Designing a nanobody against a PTS EIIA domain

The target is a PTS EIIA type-4 domain-containing protein from Enterococcaceae.

Target sequence: MYKIIVTSHGPLAEAMKESLKFFFSDVDVMTVSIDERGLVAFQAEMDRVFQQIGKEDVLIFTDLLYGTPFNESAKRVADLDQFFEIIAGVSMPLLVEAVNYQRQQKNLAEITSNLLEIGKPSSFKEKIMENVNTEDE

Its site combines helical residues (A74, K75, V77, A78, A109, E110, S113), strand residues (F84, I86) and loop residues (L80 to F83, N107).

Starting nanobody, numbered sequentially: EVQLVESGGGLVQPGGSLRLSCAASGYTFPILHQGWYRQAPGKGREFVAAINRGGSTQYADSVKGRFTISRDNSKNTVYLQMNSLRAEDTAVYYCAATVYIGGLLYYWGQGTQVTVSS

This is the structural model for those sequences.
Amino acid sequence: MYKIIVTSHGPLAEAMKESLKFFFSDVDVMTVSIDERGLVAFQAEMDRVFQQIGKEDVLIFTDLLYGTPFNESAKRVADLDQFFEIIAGVSMPLLVEAVNYQRQQKNLAEITSNLLEIGKPSSFKEKIMENVNTEDE
Amino acid sequence: EVQLVESGGGLVQPGGSLRLSCAASGYTFPILHQGWYRQAPGKGREFVAAINRGGSTQYADSVKGRFTISRDNSKNTVYLQMNSLRAEDTAVYYCAATVYIGGLLYYWGQGTQVTVSS
Repeated sequence: MYKIIVTSHGPLAEAMKESLKFFFSDVDVMTVSIDERGLVAFQAEMDRVFQQIGKEDVLIFTDLLYGTPFNESAKRVADLDQFFEIIAGVSMPLLVEAVNYQRQQKNLAEITSNLLEIGKPSSFKEKIMENVNTEDE
Repeated sequence: EVQLVESGGGLVQPGGSLRLSCAASGYTFPILHQGWYRQAPGKGREFVAAINRGGSTQYADSVKGRFTISRDNSKNTVYLQMNSLRAEDTAVYYCAATVYIGGLLYYWGQGTQVTVSS
């Protein structure tokens, strides 16, 4: 069982949370965005969100690796005692599946590799080759 | 600089037991969490067990009730007690650790072979 934070530059995190409502009637996802109000406002919001997770395990999605949302998340998880994971490069497939696992009360450490596999972009060329080559295994 | 060294692997009969150790060295920062992963021939690396900084544990469903992860913080060592071993537990077992040193870093050991065979 874990909490989900999505954090991004600009409105991406909130837009993704709104899009989740097409798939789920109840969405337990927190969002934090850095915008025109600047870094100090973002840090204060991050602090408030991290206080809300208390001792719950936390899965954090960021838009970019090593951007401000990632770096501010990394600093804060370093003080946690509970399990955490940060996945950079959030996508709707990743987020939908993370919410599915959350609703099933899955363990965070167990599900991470499945999330990374699901989140890979797909090419139609790879899907065609995959169907042909699966029979050779 | 951070080094993780696994030990305790070997050949064991089905139903037997092994205890793996992972000693961490080369750092002065706290380890945030540690875990064990395994990779069987022809398969991807899979999660086995993890222990967080607060001492709580998580296990893959395939090993629950048979494997126990534990940690001795005074020795910077994590253990995996493996009981009731099965042929499908045959794999190279890797330990891993997350630390914060100016940023989040993730380290793997070299691996230790566990073979369960009659």

All structures and changes in binding here are computed by a model, not measured. Each mutant is made from, and compared with, the working design, the best so far. Mutations are always in the nanobody.

Problem: In CDR2, N52 touches target Q82 and F83 and hydrogen-bonds to the target's D81 backbone. Q58 touches target F83, N107 and A109 and hydrogen-bonds to target D57 and the A109 backbone. What follows from N to A at position 52 with Q to G at position 58?

Solution: The mutant scores above the start and becomes the working design. Both positions lose those hydrogen bonds, but nanobody S56 now meets target F83, and the backbones of nanobody T57 and Y59 bond to target N107 and E110, respectively. Smaller side chains may let CDR2 settle closer, though neither mutation can be credited alone.

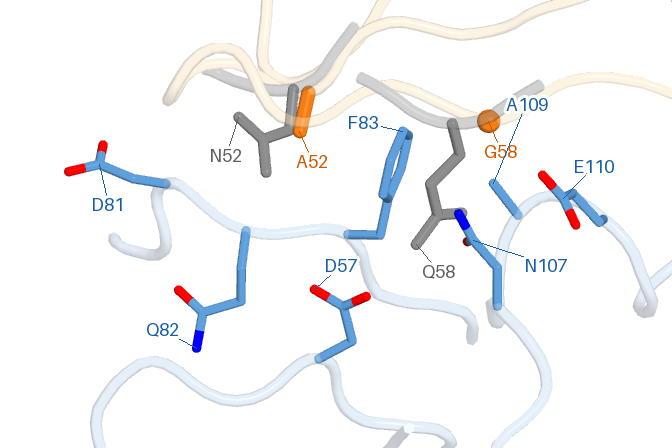
N to A at position 52 and Q to G at position 58 near target D81, F83 and N107, with old side chains gray, new ones orange and target residues blue. The close-ups each come from a single predicted structure, whose polar contacts are dashed; the discussion ignores those that don't recur across predictions.

Problem: CDR2's A50 rests against target F83. How does A to W at position 50 fare?

Solution: It scores far below the working design. W50 reaches target Q82 and F83, but nanobody A52 loses both, and nanobody L32 loses target F84. The bulky ring probably displaces its neighbors.

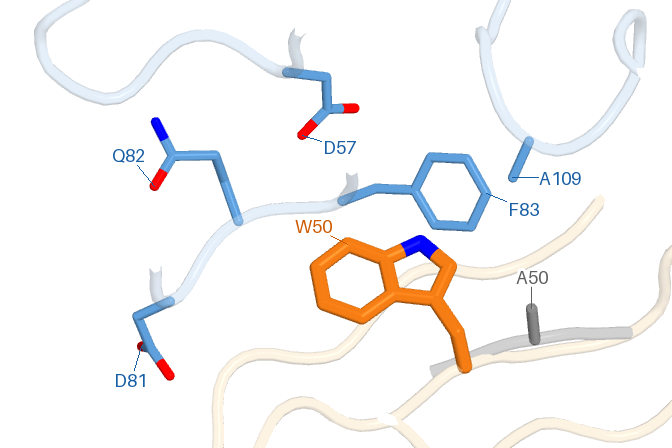
A to W at position 50, near target Q82 and F83.

Problem: R53 in CDR2 forms a salt bridge and a backbone hydrogen bond with target D81, and also bonds to the target's A78 backbone. What does R to P at position 53 do?

Solution: It is predicted to impair binding severely, and the model finds no reliable placement for the nanobody. Proline lacks both the positive charge and a backbone NH, and may also distort the loop.

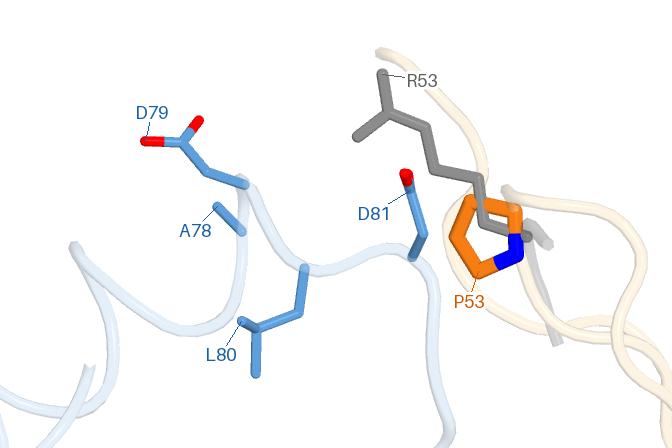
R to P at position 53, near target A78 and D81.

Problem: CDR2's G58 only grazes target F83, N107, A109 and E110. What comes of G to N at position 58?

Solution: The mutant is inferior by the score. N58 lies against target F83 and N107, but the contacts that nanobody S56, T57 and Y59 gained earlier disappear, despite new backbone bonds nearby. A side chain here seems to shift this stretch out of its preferred fit.

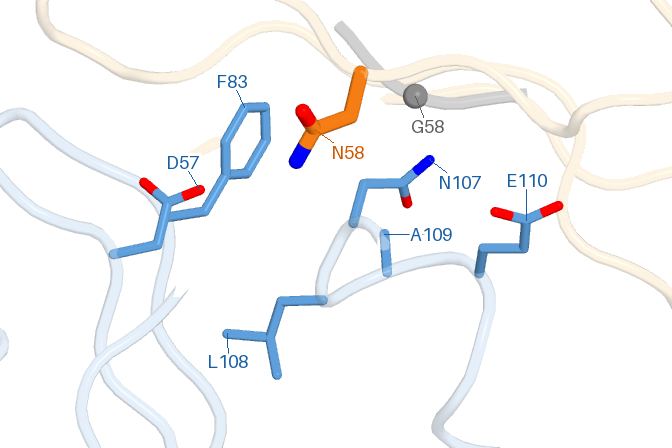
G to N at position 58, near target F83 and N107.

Problem: L32 in CDR1 contacts target A78 and F84. How does L to I at position 32 compare?

Solution: It scores below the working design. I32 keeps both partners, and nanobody H33 gains a bond to the target's Q82 backbone, so the contacts do not explain the drop. Isoleucine's earlier branching may fit less comfortably.

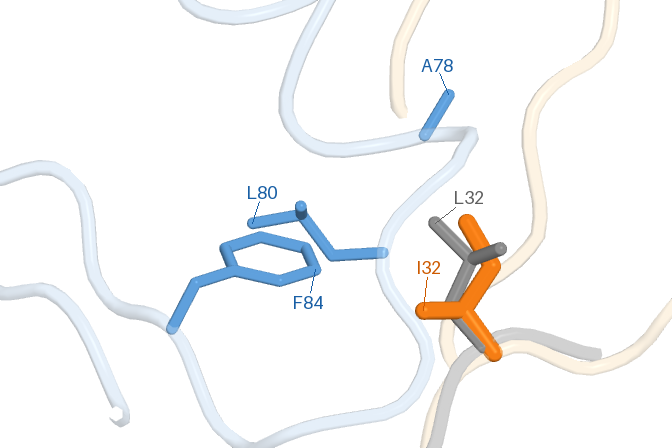
L to I at position 32, near target A78 and F84.

Problem: CDR3's L104 sits on a hydrophobic patch of target A74, V77, F84 and I86. What is the effect of L to F at position 104?

Solution: By the score, this mutant is far inferior. F104 loses target V77, and nanobody Y100 loses target K75. The ring is hydrophobic but probably too bulky for the patch.

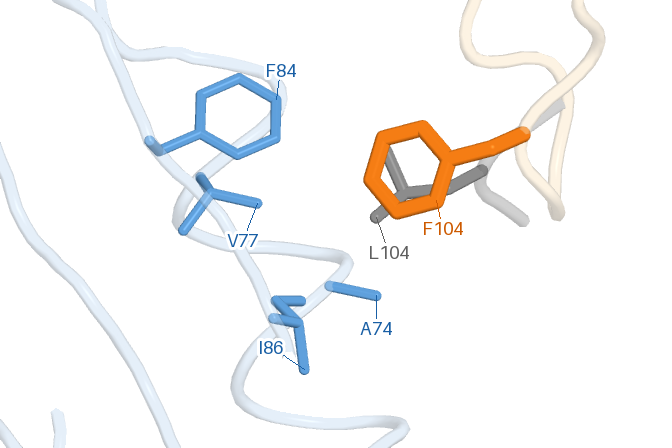
L to F at position 104, near target A74, V77, F84 and I86.

Problem: I51 in CDR2 brushes target F83, while Y100 in CDR3 covers target A74, K75 and A78. What happens with I to T at position 51 plus Y to V at position 100?

Solution: A large loss of binding is predicted. T51 remains marginal, V100 keeps only target A78, and nanobody L104 loses target V77. Reduced coverage of the helix is a plausible cause, but the mutations are not tested separately.

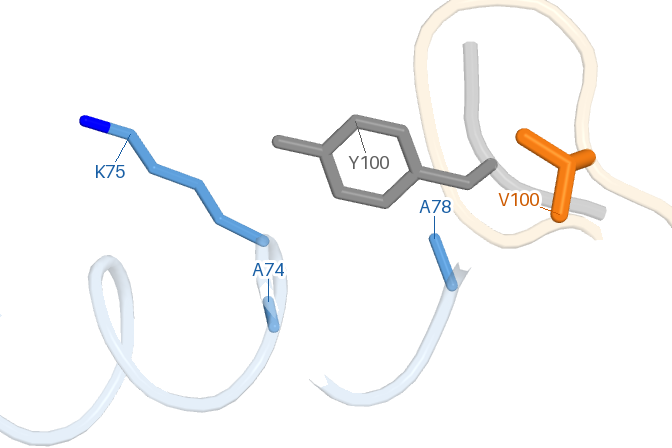
Y to V at position 100, near target A74, K75 and A78.

Problem: In the working design, CDR1's H33 lies against target F83 and F84. What does H to Q at position 33 bring?

Solution: This mutation is predicted to improve binding and joins the working design. Q33 keeps both partners and hydrogen-bonds to the target's F84 backbone, as histidine does in the starting design. The flexible amide probably reaches that backbone more easily.

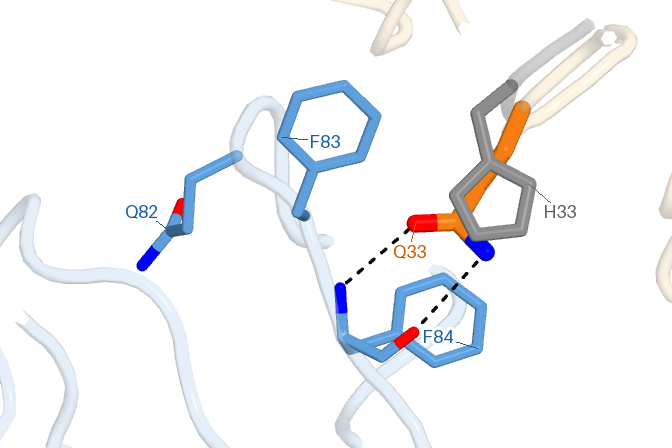
H to Q at position 33, near target F83 and F84.

Problem: CDR2's G54 shares a backbone hydrogen bond with target D81, and L104 contacts target A74, V77 and F84. How does G to N at position 54 fare alongside L to F at position 104?

Solution: The pair scores far below the working design. N54 keeps the bond and adds contact with target D81. F104 retains leucine's partners, but nanobody Y100 again loses target K75. Phenylalanine's earlier result could account for the drop, leaving the effect of N54 unknown.

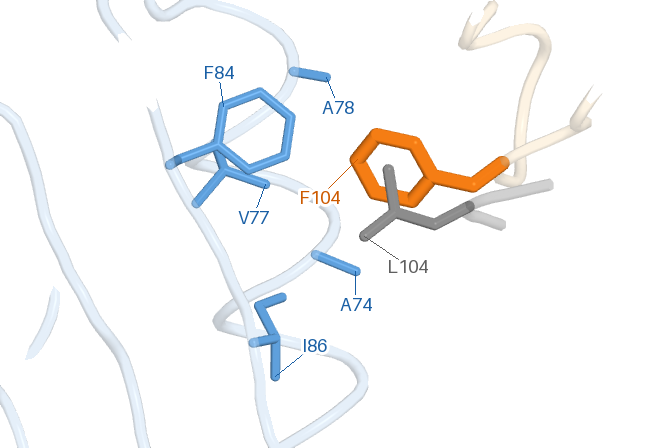
L to F at position 104, near target A74, V77 and F84.

Problem: G58 skims the target around F83 and N107, and Y100 spans target A74, K75 and A78. What results from G to R at position 58 with Y to E at position 100?

Solution: The mutant is inferior by the score. R58 gains a salt bridge to target D57, but nanobody S56 and T57 lose their contacts, as with N58. E100 keeps only faint contact with target A78. Either mutation could be responsible.

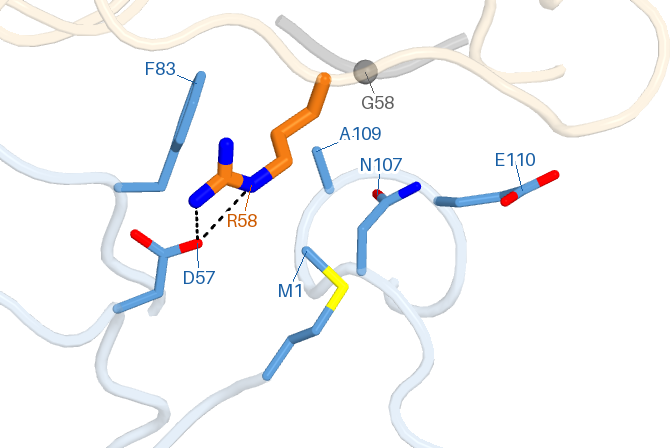
G to R at position 58, near target D57, F83 and N107.

Problem: L32 touches target A78 and F84, and the backbone of CDR2's T57 bonds to target N107. What about L to F at position 32 with T to P at position 57?

Solution: Together they are predicted to impair binding greatly. P57 keeps the bond, but F32 loses target F84 and nanobody S56 loses target F83. Poorer packing on these rings may be the cause, though the blame cannot be divided.

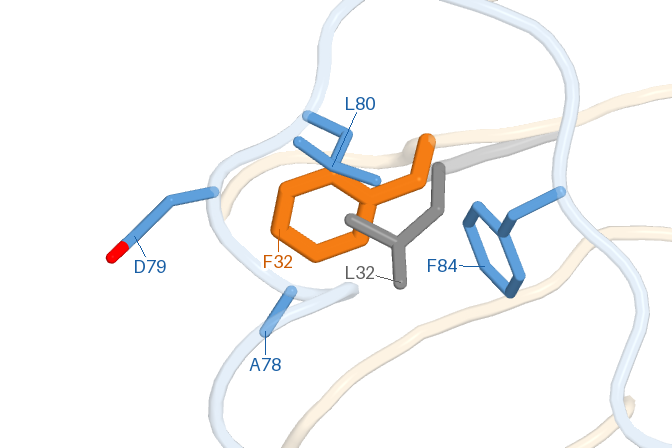
L to F at position 32, near target A78 and F84.

Problem: L104 nestles against target A74, V77 and F84. How does L to N at position 104 turn out?

Solution: It scores far below the working design. N104 makes no lasting target contact, and new contacts from nanobody T98 and Y106 do not compensate. Asparagine is close to leucine in size, so its polarity probably suits this patch poorly.

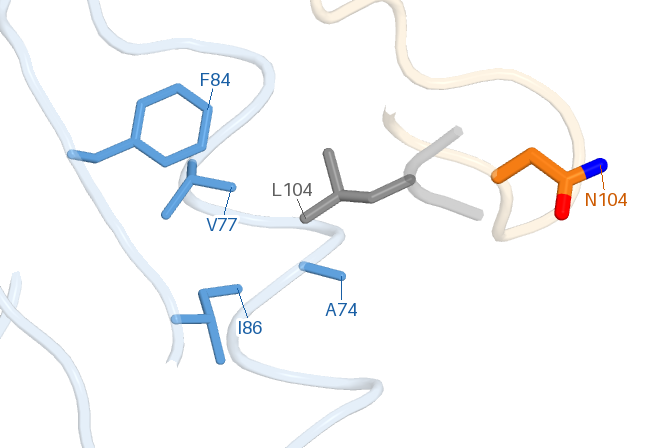
L to N at position 104, near target A74, V77 and F84.

Problem: Q33 touches target F83 and F84 and bonds to the latter's backbone. What follows from Q to Y at position 33?

Solution: The score marks it as far inferior. Y33 keeps contact with target F84 but loses F83 and the hydrogen bond. Its large, rigid ring probably cannot fit where the amide does.

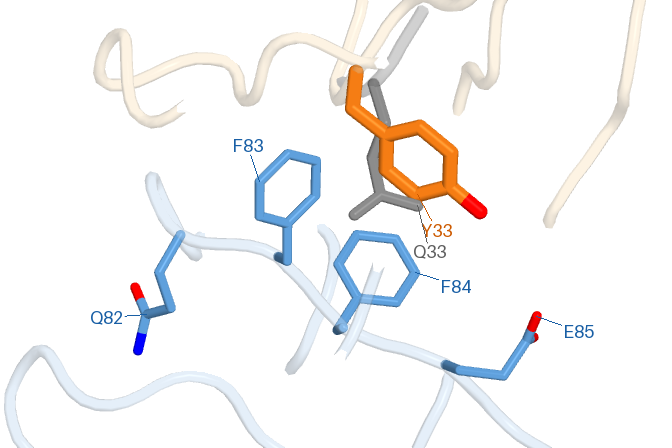
Q to Y at position 33, near target F83 and F84.

Problem: CDR3's L105 has no stable contact with the target. What does L to Y at position 105 do?

Solution: The score is about level, and the working design stays. Y105 also stays clear of the target, which likely explains the tolerance.

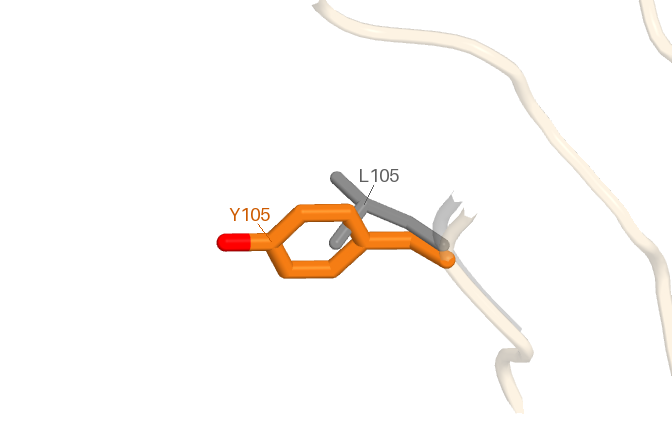
L to Y at position 105, with no target residue close enough to draw.

Problem: CDR2's Y59 bonds through its backbone to target E110. What is the effect of Y to F at position 59?

Solution: Predicted binding is essentially unchanged, and the mutation is not kept. F59 makes the same bond, so the hydroxyl appears dispensable.

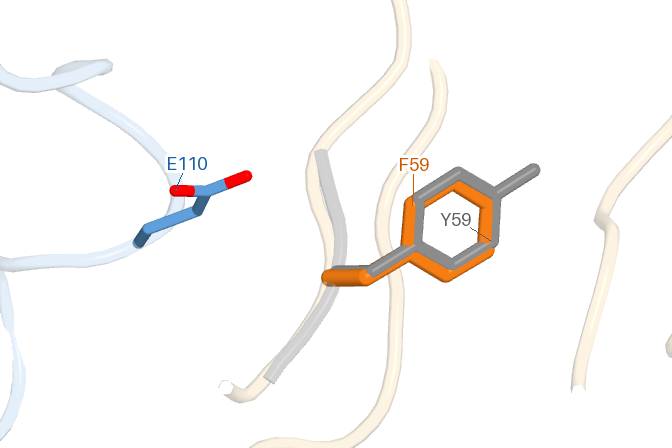
Y to F at position 59, near target E110.

The best design overall carries H to Q at position 33, N to A at position 52 and Q to G at position 58. It scores far above the start, with a confidently predicted interface.

Final sequence: EVQLVESGGGLVQPGGSLRLSCAASGYTFPILQQGWYRQAPGKGREFVAAIARGGSTGYADSVKGRFTISRDNSKNTVYLQMNSLRAEDTAVYYCAATVYIGGLLYYWGQGTQVTVSS

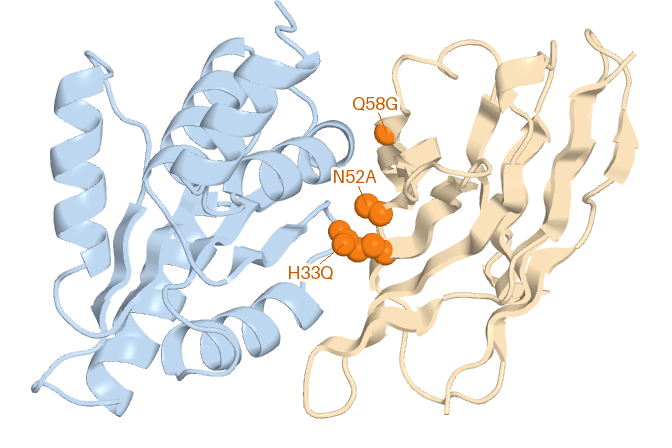
The final complex, with the target pale blue, the nanobody pale orange and the side chains that differ from the start as orange spheres.

The predictions favor a close fit around target F83 and F84, with nanobody leucine at 32, glutamine at 33 and small residues at 50, 52 and 58. Along the target's A74 to A78 stretch, they favor leucine at 104 and support keeping the broad tyrosine at 100. Nanobody R53 and G54 hold target D81, the backbones at 57 and 59 hold target N107 and E110, and framework F47 and K64 add packing and a salt bridge at target E110.

The predictions argue against large aromatic rings at 33, 50 and 104, asparagine at 58 or 104, isoleucine at 32 and proline at 53. New contacts seem to be a poor trade when they dislodge the neighboring residues.